Fitting a nanobody to a glycerol uptake operon antiterminator

This site on the glycerol uptake operon antiterminator regulatory protein from Bacillaceae posed a problem of mixed chemistry. Its helices and loops presented methionines and leucines among serines and charged residues, so a binder had to cover greasy side chains while accommodating polar neighbors.

Target sequence: MTIESILSVNRIIAASQLKDIEIAEKSLCSAIILMNAKLSELMHLQKVKKPLFIHIDLLKGLKNDKDGIASLKSMIHPTGIVTTKGNLIEAAKKEGLLTIQRIFLIDTNSLKTAIQNIKDNRPDAIEVMPGIAPSIVKTLKQELDIPIILAGLISTKEVMLQAFDAGAEAVSLSNQLLWSETPKVGIKTI

Starting nanobody: QVQLVESGGGSVQPGGSLRLSCVVSGYTVSGLSFGWFRQVPGKGLEWVSGINGRDGRTYYADSVKGRFTISQDNAKNTVYLQMNSLKPEDTAMYYCAATRREPGYTIIKAYWGKGTQVTVSS

Predicted complex (target, then binder):
């Protein structure tokens, strides 16, 4: 299973709290990013079929190191992880998990640093948080050959469509009303 | 129905050893992933160690590495936690937990034992 195959199902990823995971599972979203939980709570999940990504920076009851990643794979066996931490990308890849590196872009200096960090860590995709102009997505696409997921403050269909127009392969969003949307699947020709 | 029954808890002095057992009925240990968890009164549940029953891969929290060993015996359908060099900080209720998976699902169901008390005091 690859990030590209997941995004071919739908370009919307459900950014879900644990309490809403049944709604996310039944939605048209291509995958679930679980934004918060305790490890013990994850042990109570049942019949999650959608690709499941755990945001490990926010996961409680687990150390943010290579043994924490291995324990997550052993007990939960998620599709992949989301993290801001480059060392955890490498650990997760060694465990055979898909990797989404989350980045926060505030200014042009942080952009250059983020690009180099991503080139060093080689995640399967990046998730870019809000506060950037659409031109930043174009710059990322020029510098990096990996899927871009836009996240944060995507509250309307119009904002979502603007993210796709800017070149993002998918969006990650928590507005459940948008979880029923099926924007046209595809990757723009380079 | 899958059941997990822990045993082997008790009281020991610092530096002592205990061996916890988790006997599984209703399913084969080789089809499950296991974790030992512990809880001190007034605190949250802490993961201690894990074993994948299918491939035998083991995992440990930093606080127990080098002192605790998790293992399985498929013939007895049992998972063990050997605890050596015990410290007062290891005092807790210890629970065995297991997860079952089917192809195409992240997790189908989890099962918990009732726990066994471990007390380390001088």
């Amino acid at each position: 299973m690859t990030i590209e195959s997941i995004l071919s199902v739908n370009r919307i990823i459900a950014a879900s709290q644990l309490k809403d995971i049944e709604i996310a599972e039944k939605s048209l979203c291509s995958a679930i990013i679980l934004m918060n939980a305790k490890l013990s709570e994850l042990m109570h999940l049942q019949k999650v079929k959608k690709p499941l990504f755990i945001h490990i920076d926010l996961l409680k009851g687990l150390k943010n190191d290579k043994d924490g990643i291995a324990s997550l794979k052993s007990m939960i066996h998620p599709t992949g992880i989301v993290t801001t931490k480059g060392n955890l990308i490498e650990a997760a890849k060694k465990e055979g998990l898909l990797t989404i590196q989350r980045i926060f872009l505030i200014d042009t200096n942080s952009l250059k640093t983020a690009i180099q960090n991503i080139k060093d860590n080689r995640p399967d995709a990046i998730e870019v948080m809000p506060g950037i102009a659409p031109s930043i997505v174009k710059t990322l696409k020029q510098e990096l050959d990996i899927p871009i997921i836009l996240a944060g403050l995507i509250s309307t269909k119009e904002v979502m469509l603007q993210a796709f127009d800017a070149g993002a392969e998918a969006v990650s969003l928590s507005n459940q009303l948008l979880w029923s949307e099926t924007p046209k699947v595809g990757i723009k020709t380079i | 129905q899958v059941q997990l029954v822990e045993s082997g808890g008790g009281s020991v002095q610092p530096g002592g050893s205990l061996r916890l057992s988790c006997v599984v009925s209703g399913y084969t240990v080789s089809g499950l992933s296991f974790g030992w968890f512990r809880q001190v009164p007034g605190k949250g549940l802490e993961w201690v160690s894990g074993i994948n029953g299918r491939d035998g891969r083991t995992y440990y929290a930093d606080s127990v590495k080098g002192r605790f060993t998790i293992s399985q015996d498929n013939a007895k359908n049992t998972v063990y936690l050997q605890m050596n060099s015990l410290k007062p900080e290891d005092t807790a209720m210890y629970y065995c937990a297991a997860t079952r998976r089917e192809p195409g699902y992240t997790i189908i169901k989890a099962y918990w034992g009732k726990g066994t008390q471990v007390t380390v005091s001088s």

Both chains were numbered sequentially, without an antibody numbering scheme. All structures were predicted, and every effect came from comparing computed interface scores rather than from measurement. Each mutant was compared with the parent sequence, meaning the best design at that point.

The first mutant, Tyr105Ala in CDR3, was inferior by the score. Tyr105 had rested against the target's Lys47 and Lys49, and the mutant could not be placed confidently. An aromatic ring can cover the hydrocarbon stems of lysines, which a methyl group probably could not do.

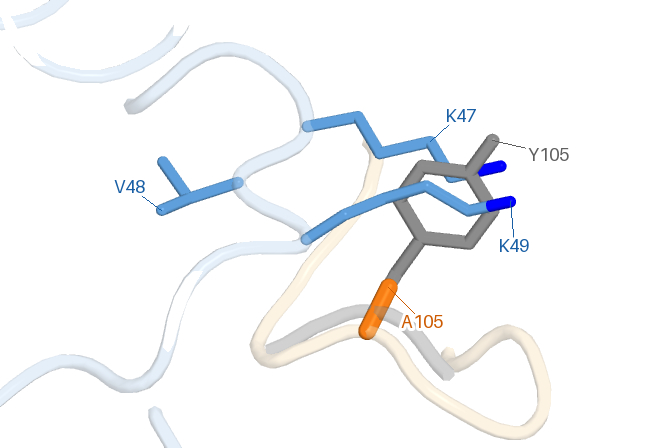
Tyr105Ala is shown near target Lys47 and Lys49, with the old side chain gray, the new one orange and target residues blue. Dashes in these pictures mark polar contacts in a single prediction; only those that persist from model to model count as bonds in the text.

Ile107Ser, also in CDR3, gave a predicted loss. Isoleucine had packed against target Leu45, and no reliable pose emerged with serine. A small polar group presumably made a poor partner for leucine.

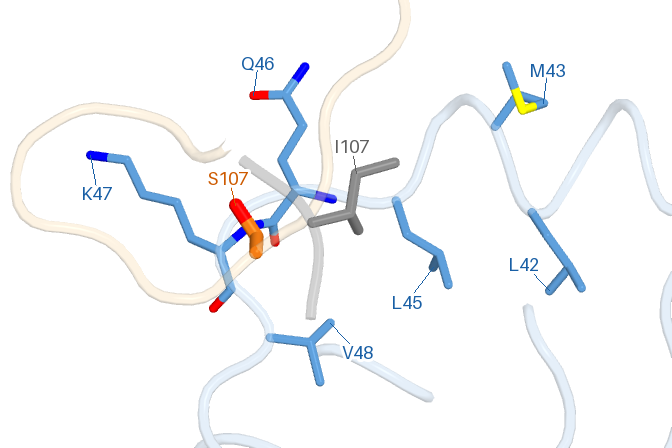
Ile107Ser is shown near target Met43, Leu45 and Val48.

With Thr99Leu, predicted binding was weaker. This CDR3 threonine had touched target Met43 and Met75 and hydrogen-bonded to the Met75 backbone. The mutant's placement was uncertain, but leucine is bulkier and has no hydroxyl, and either difference could have mattered.

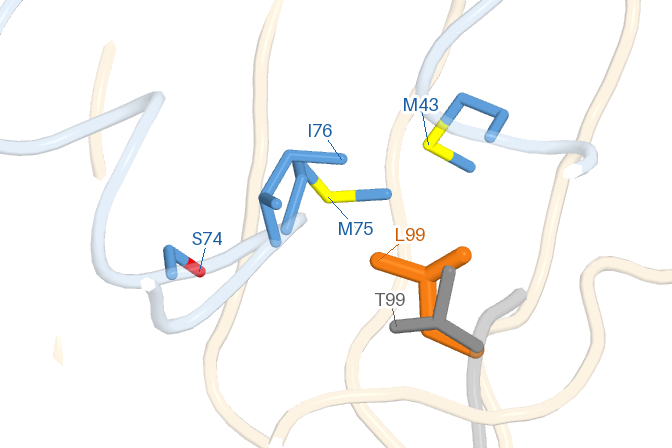
Thr99Leu is shown near target Met43 and Met75.

The combination of Asn52His in CDR2 with Arg101Ser and Ile107Tyr in CDR3 was predicted to diminish binding. Asn52 had no consistent partner, Arg101 grazed target His77, and Ile107 lay against target Leu45. No dependable complex was modelled, and the loss could not be assigned to one substitution.

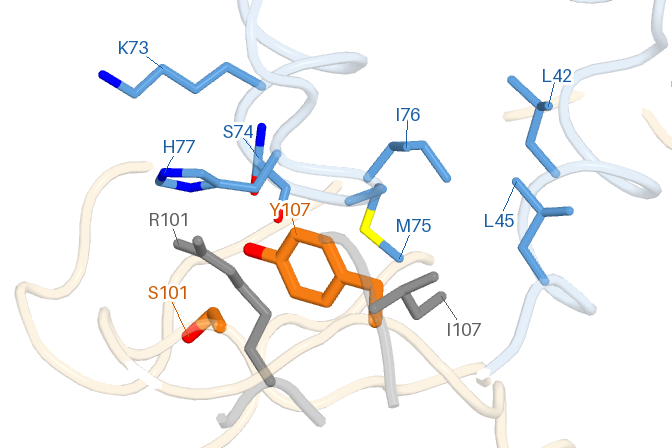
Ile107Tyr and Arg101Ser are shown with target Leu45, Ile76 and His77.

Thr99His was predicted to destabilize the complex, and its pose was unresolved. Histidine can form hydrogen bonds, yet it did no better than the parent's threonine, just as leucine had not. This suggested that the space beside target Met75 suited a compact side chain.

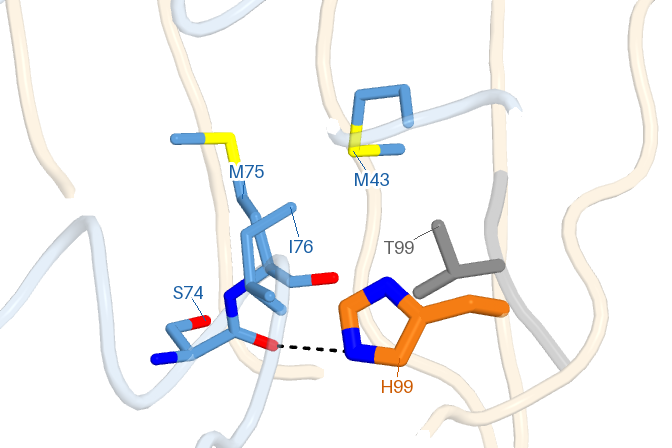
Thr99His is shown near target Met43 and Met75.

Asn52Ser left predicted binding essentially unchanged. Asparagine had made no lasting contact and serine only brushed target Ser74, so little was exchanged. The starting design remained the parent sequence.

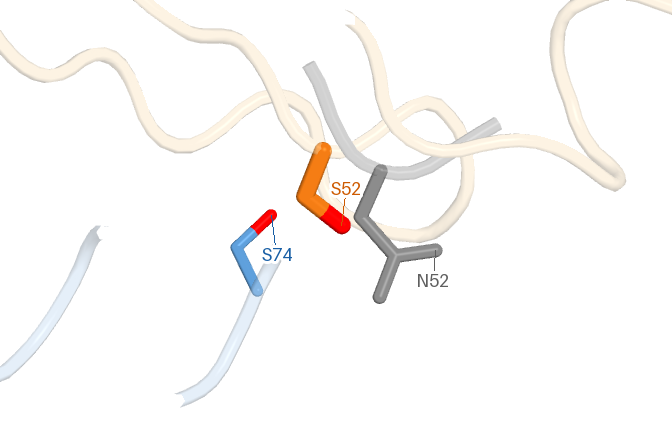
Asn52Ser is shown beside target Ser74.

The next mutant joined Asn52Asp and Arg54Leu in CDR2 to Ala97Ile in CDR3, and it was superior by the score. Positions 52 and 54 had no stable target contacts before or after. Ile97 packed against target Met43 and Met75, which alanine had scarcely reached, while framework Trp47 and Trp112 gained contacts with target Asp67 and Ser40, respectively. Fuller hydrophobic packing was a plausible cause, although no mutant isolated it. All three substitutions were carried forward.

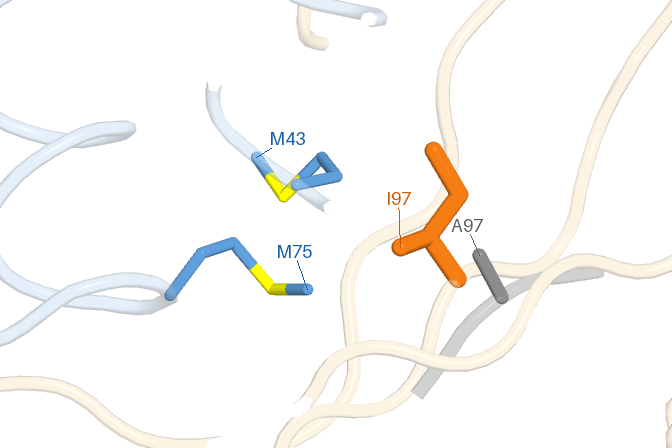
Ala97Ile is shown beside target Met43 and Met75.

Ile108Phe in CDR3 produced a predicted gain. Isoleucine had only skimmed target Leu45 and Met75, whereas Phe108 formed a backbone-to-backbone hydrogen bond with target Lys47. The binder's Thr106 gained a bond to the backbone of target Lys49, and its Lys109 lost contact with target Gln46. Because the new bonds involved backbone atoms, the ring may have acted by repositioning the loop. Phe108 entered the parent sequence.

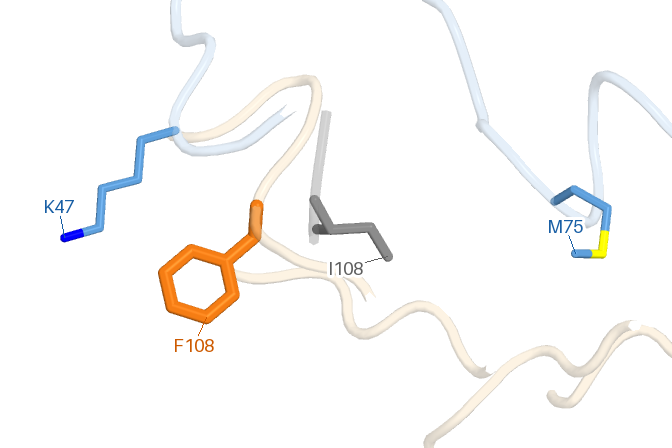
Ile108Phe is shown with target Lys47 and Met75.

Phe108Tyr was about even by the score. In place of the bond to target Lys47, Tyr108 paired with the backbone of Ile76 and lay against Met75, Ile76 and His77. Either aromatic ring appeared acceptable, and phenylalanine was retained.

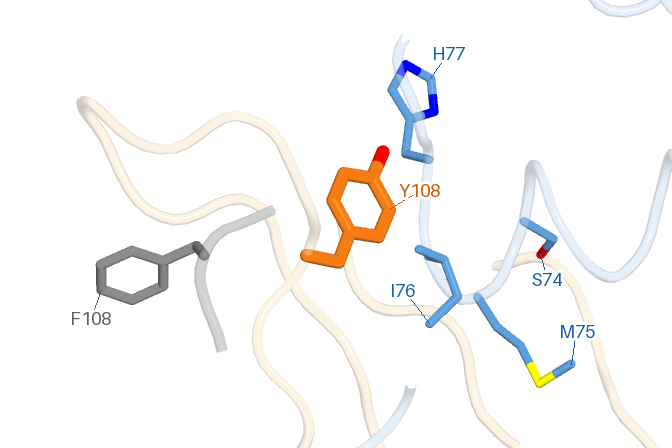
Phe108Tyr is shown beside target Met75, Ile76 and His77.

Tyr105Gln brought a large predicted loss. The tyrosine had still been lying on target Lys47 and Lys49, and the mutant had no trustworthy pose. Glutamine offers more length than alanine, but it likewise lacks the broad face that these lysines seemed to favor.

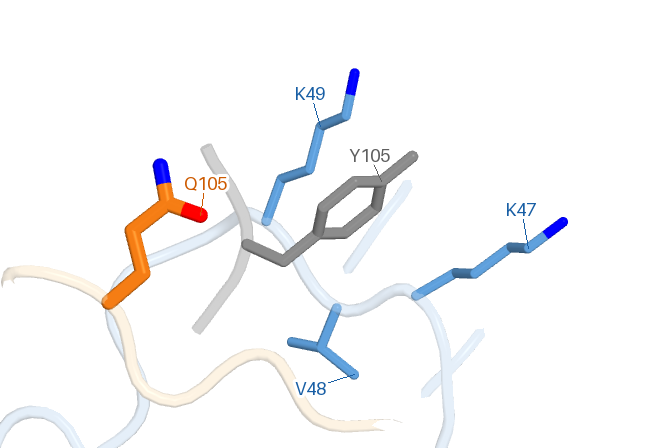
Tyr105Gln is shown near target Lys47 and Lys49.

For Gly104Trp in CDR3, predicted binding was much weaker. Glycine had made only glancing contact with target Lys49, and the mutant's position on the target was undetermined. Tryptophan may have crowded the interface or prevented a loop conformation open to glycine, but the contacts did not settle this.

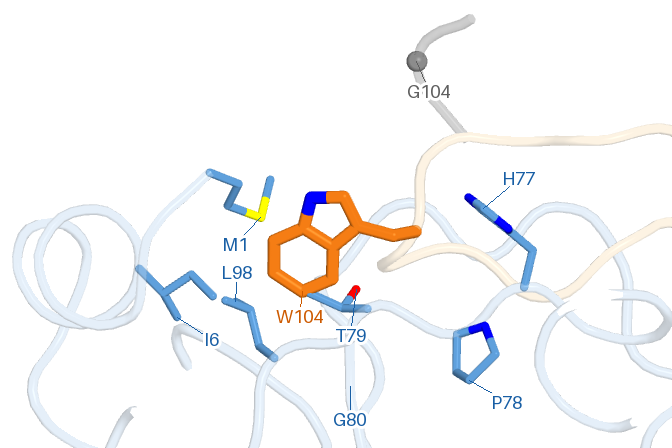
Gly104Trp is shown with target His77, Pro78 and Thr79.

Tyr59Val in CDR2 was far inferior by the score. Tyrosine had spanned Ala70, Ser71 and Ser74 on a target helix, while valine kept the first two and lost Ser74. Small residues leave a helix face open to a flat ring, and a short, branched side chain probably covered too little of it.

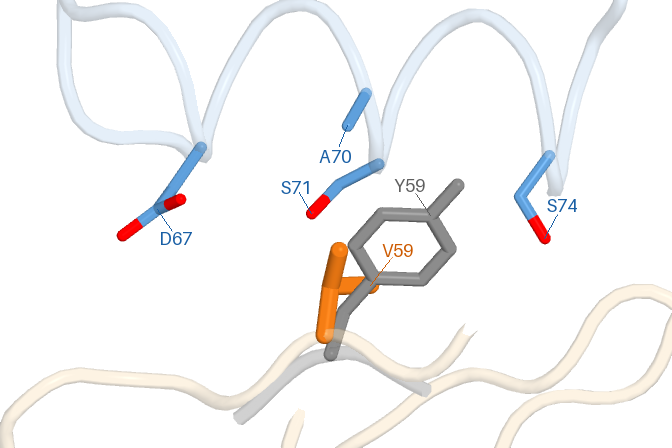
Tyr59Val is shown beside target Ala70, Ser71 and Ser74.

Together, Ser33Pro in CDR1, the reversion Ile97Ala, and Ile107Tyr were predicted to destabilize the complex severely. In the parent sequence, Ser33 hydrogen-bonded to the target's Ser74 backbone, and Ile97 by then only grazed target Met43. Ile107 nestled among target Leu45, Val48, Leu52 and Ile76 and paired with the backbone of Lys47 and Val48. The mutant yielded no credible pose. Proline lacks serine's hydrogen-bond donors and tyrosine might have overfilled the hydrophobic cluster, but these effects were not separable.

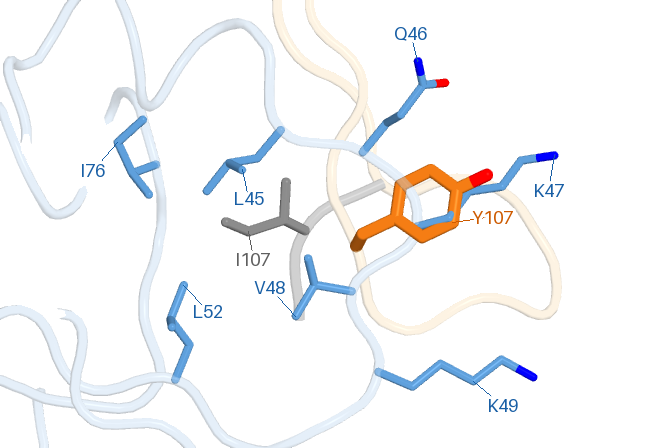
Ile107Tyr is shown among target Leu45, Val48, Leu52 and Ile76.

Tyr59Phe was predicted to boost binding greatly. The ring kept its contacts with target Ala70, Ser71 and Ser74 and added Asp67. Elsewhere, the binder's Ser33 gained a hydrogen bond to target Ser74, its Leu45 reached target Leu39, and its Trp47 paired with the backbone of target Gly61. Taken with the valine result, this suggested that the ring was useful, while its hydroxyl had hindered close seating or been costly to bury. This mutant became the parent sequence.

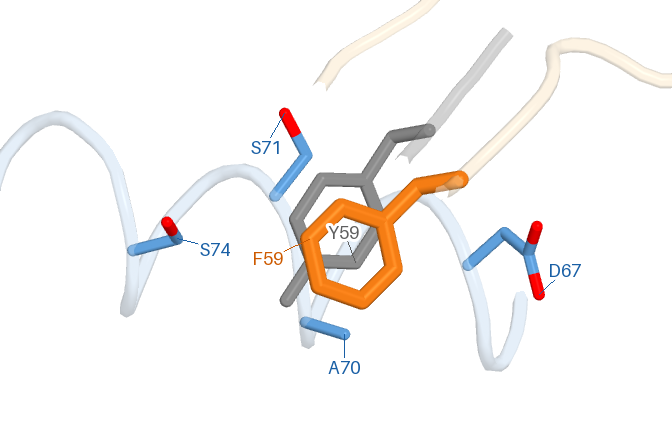
Tyr59Phe is shown beside target Asp67, Ala70, Ser71 and Ser74.

Combining Asp52Tyr, Phe59Ile and Thr99Ile led to a steep predicted loss. Asp52 had by now acquired a hydrogen bond to target Ser74, Phe59 covered the same helix, and Thr99 bonded to the target's Met75 backbone. No pose could be assigned with confidence. The result agreed with earlier losses at positions 59 and 99, without showing which substitution mattered most.

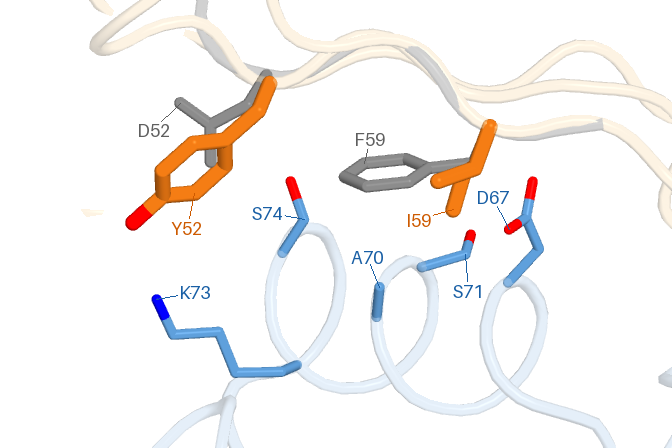
Phe59Ile and Asp52Tyr are shown near target Ala70, Ser71 and Ser74.

Tyr105Asn was predicted to diminish binding sharply. It removed the ring lying on target Lys47 and Lys49 and left the pose in doubt. As with alanine and glutamine, the likely shortcoming was too little surface against the lysines.

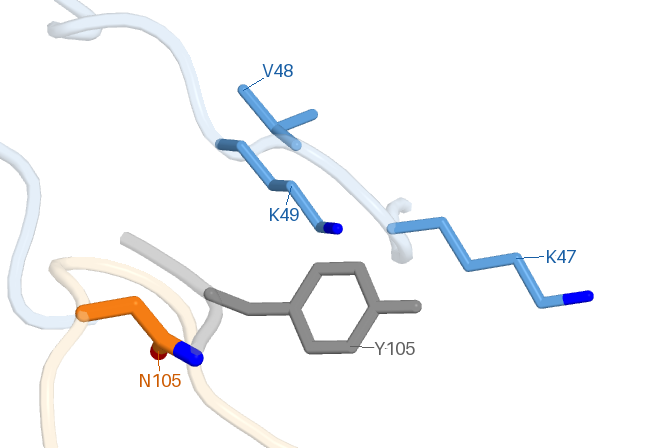
Tyr105Asn is shown near target Lys47 and Lys49.

The best design overall carried Asn52Asp, Arg54Leu, Tyr59Phe, Ala97Ile and Ile108Phe. Its interface was modelled with confidence, and its predicted binding was far stronger than that of the starting nanobody.

Final sequence: QVQLVESGGGSVQPGGSLRLSCVVSGYTVSGLSFGWFRQVPGKGLEWVSGIDGLDGRTFYADSVKGRFTISQDNAKNTVYLQMNSLKPEDTAMYYCIATRREPGYTIFKAYWGKGTQVTVSS

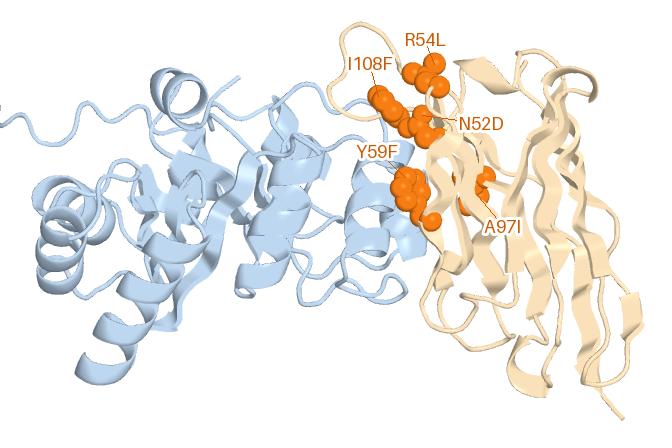
The whole final complex is shown with the target pale blue, the binder pale orange and side chains that differ from the start as orange spheres.

The predictions favored aromatic rings at three binder positions: phenylalanine at 59 over the target helix from Asp67 to Ser74, tyrosine at 105 against target Lys47 and Lys49, and phenylalanine or tyrosine at 108, which in the final model lay on target Met75, Ile76 and His77. They also favored isoleucine at 107 among the target's aliphatic residues, a compact threonine at 99 bonded to the target's Met75 backbone, and glycine over tryptophan at 104.

Support was less direct for Ile97 against target Met75 and for Ser33 and Asp52 bonded to target Ser74, since none of these residues was introduced or removed alone. Framework Phe37, Leu45, Trp47 and Trp112 supplied further packing but were never varied. The changes to avoid, by these predictions, were removing the rings at 59 and 105, restoring the hydroxyl at 59, putting a small polar residue at 107, and adding bulk at 99 or 104.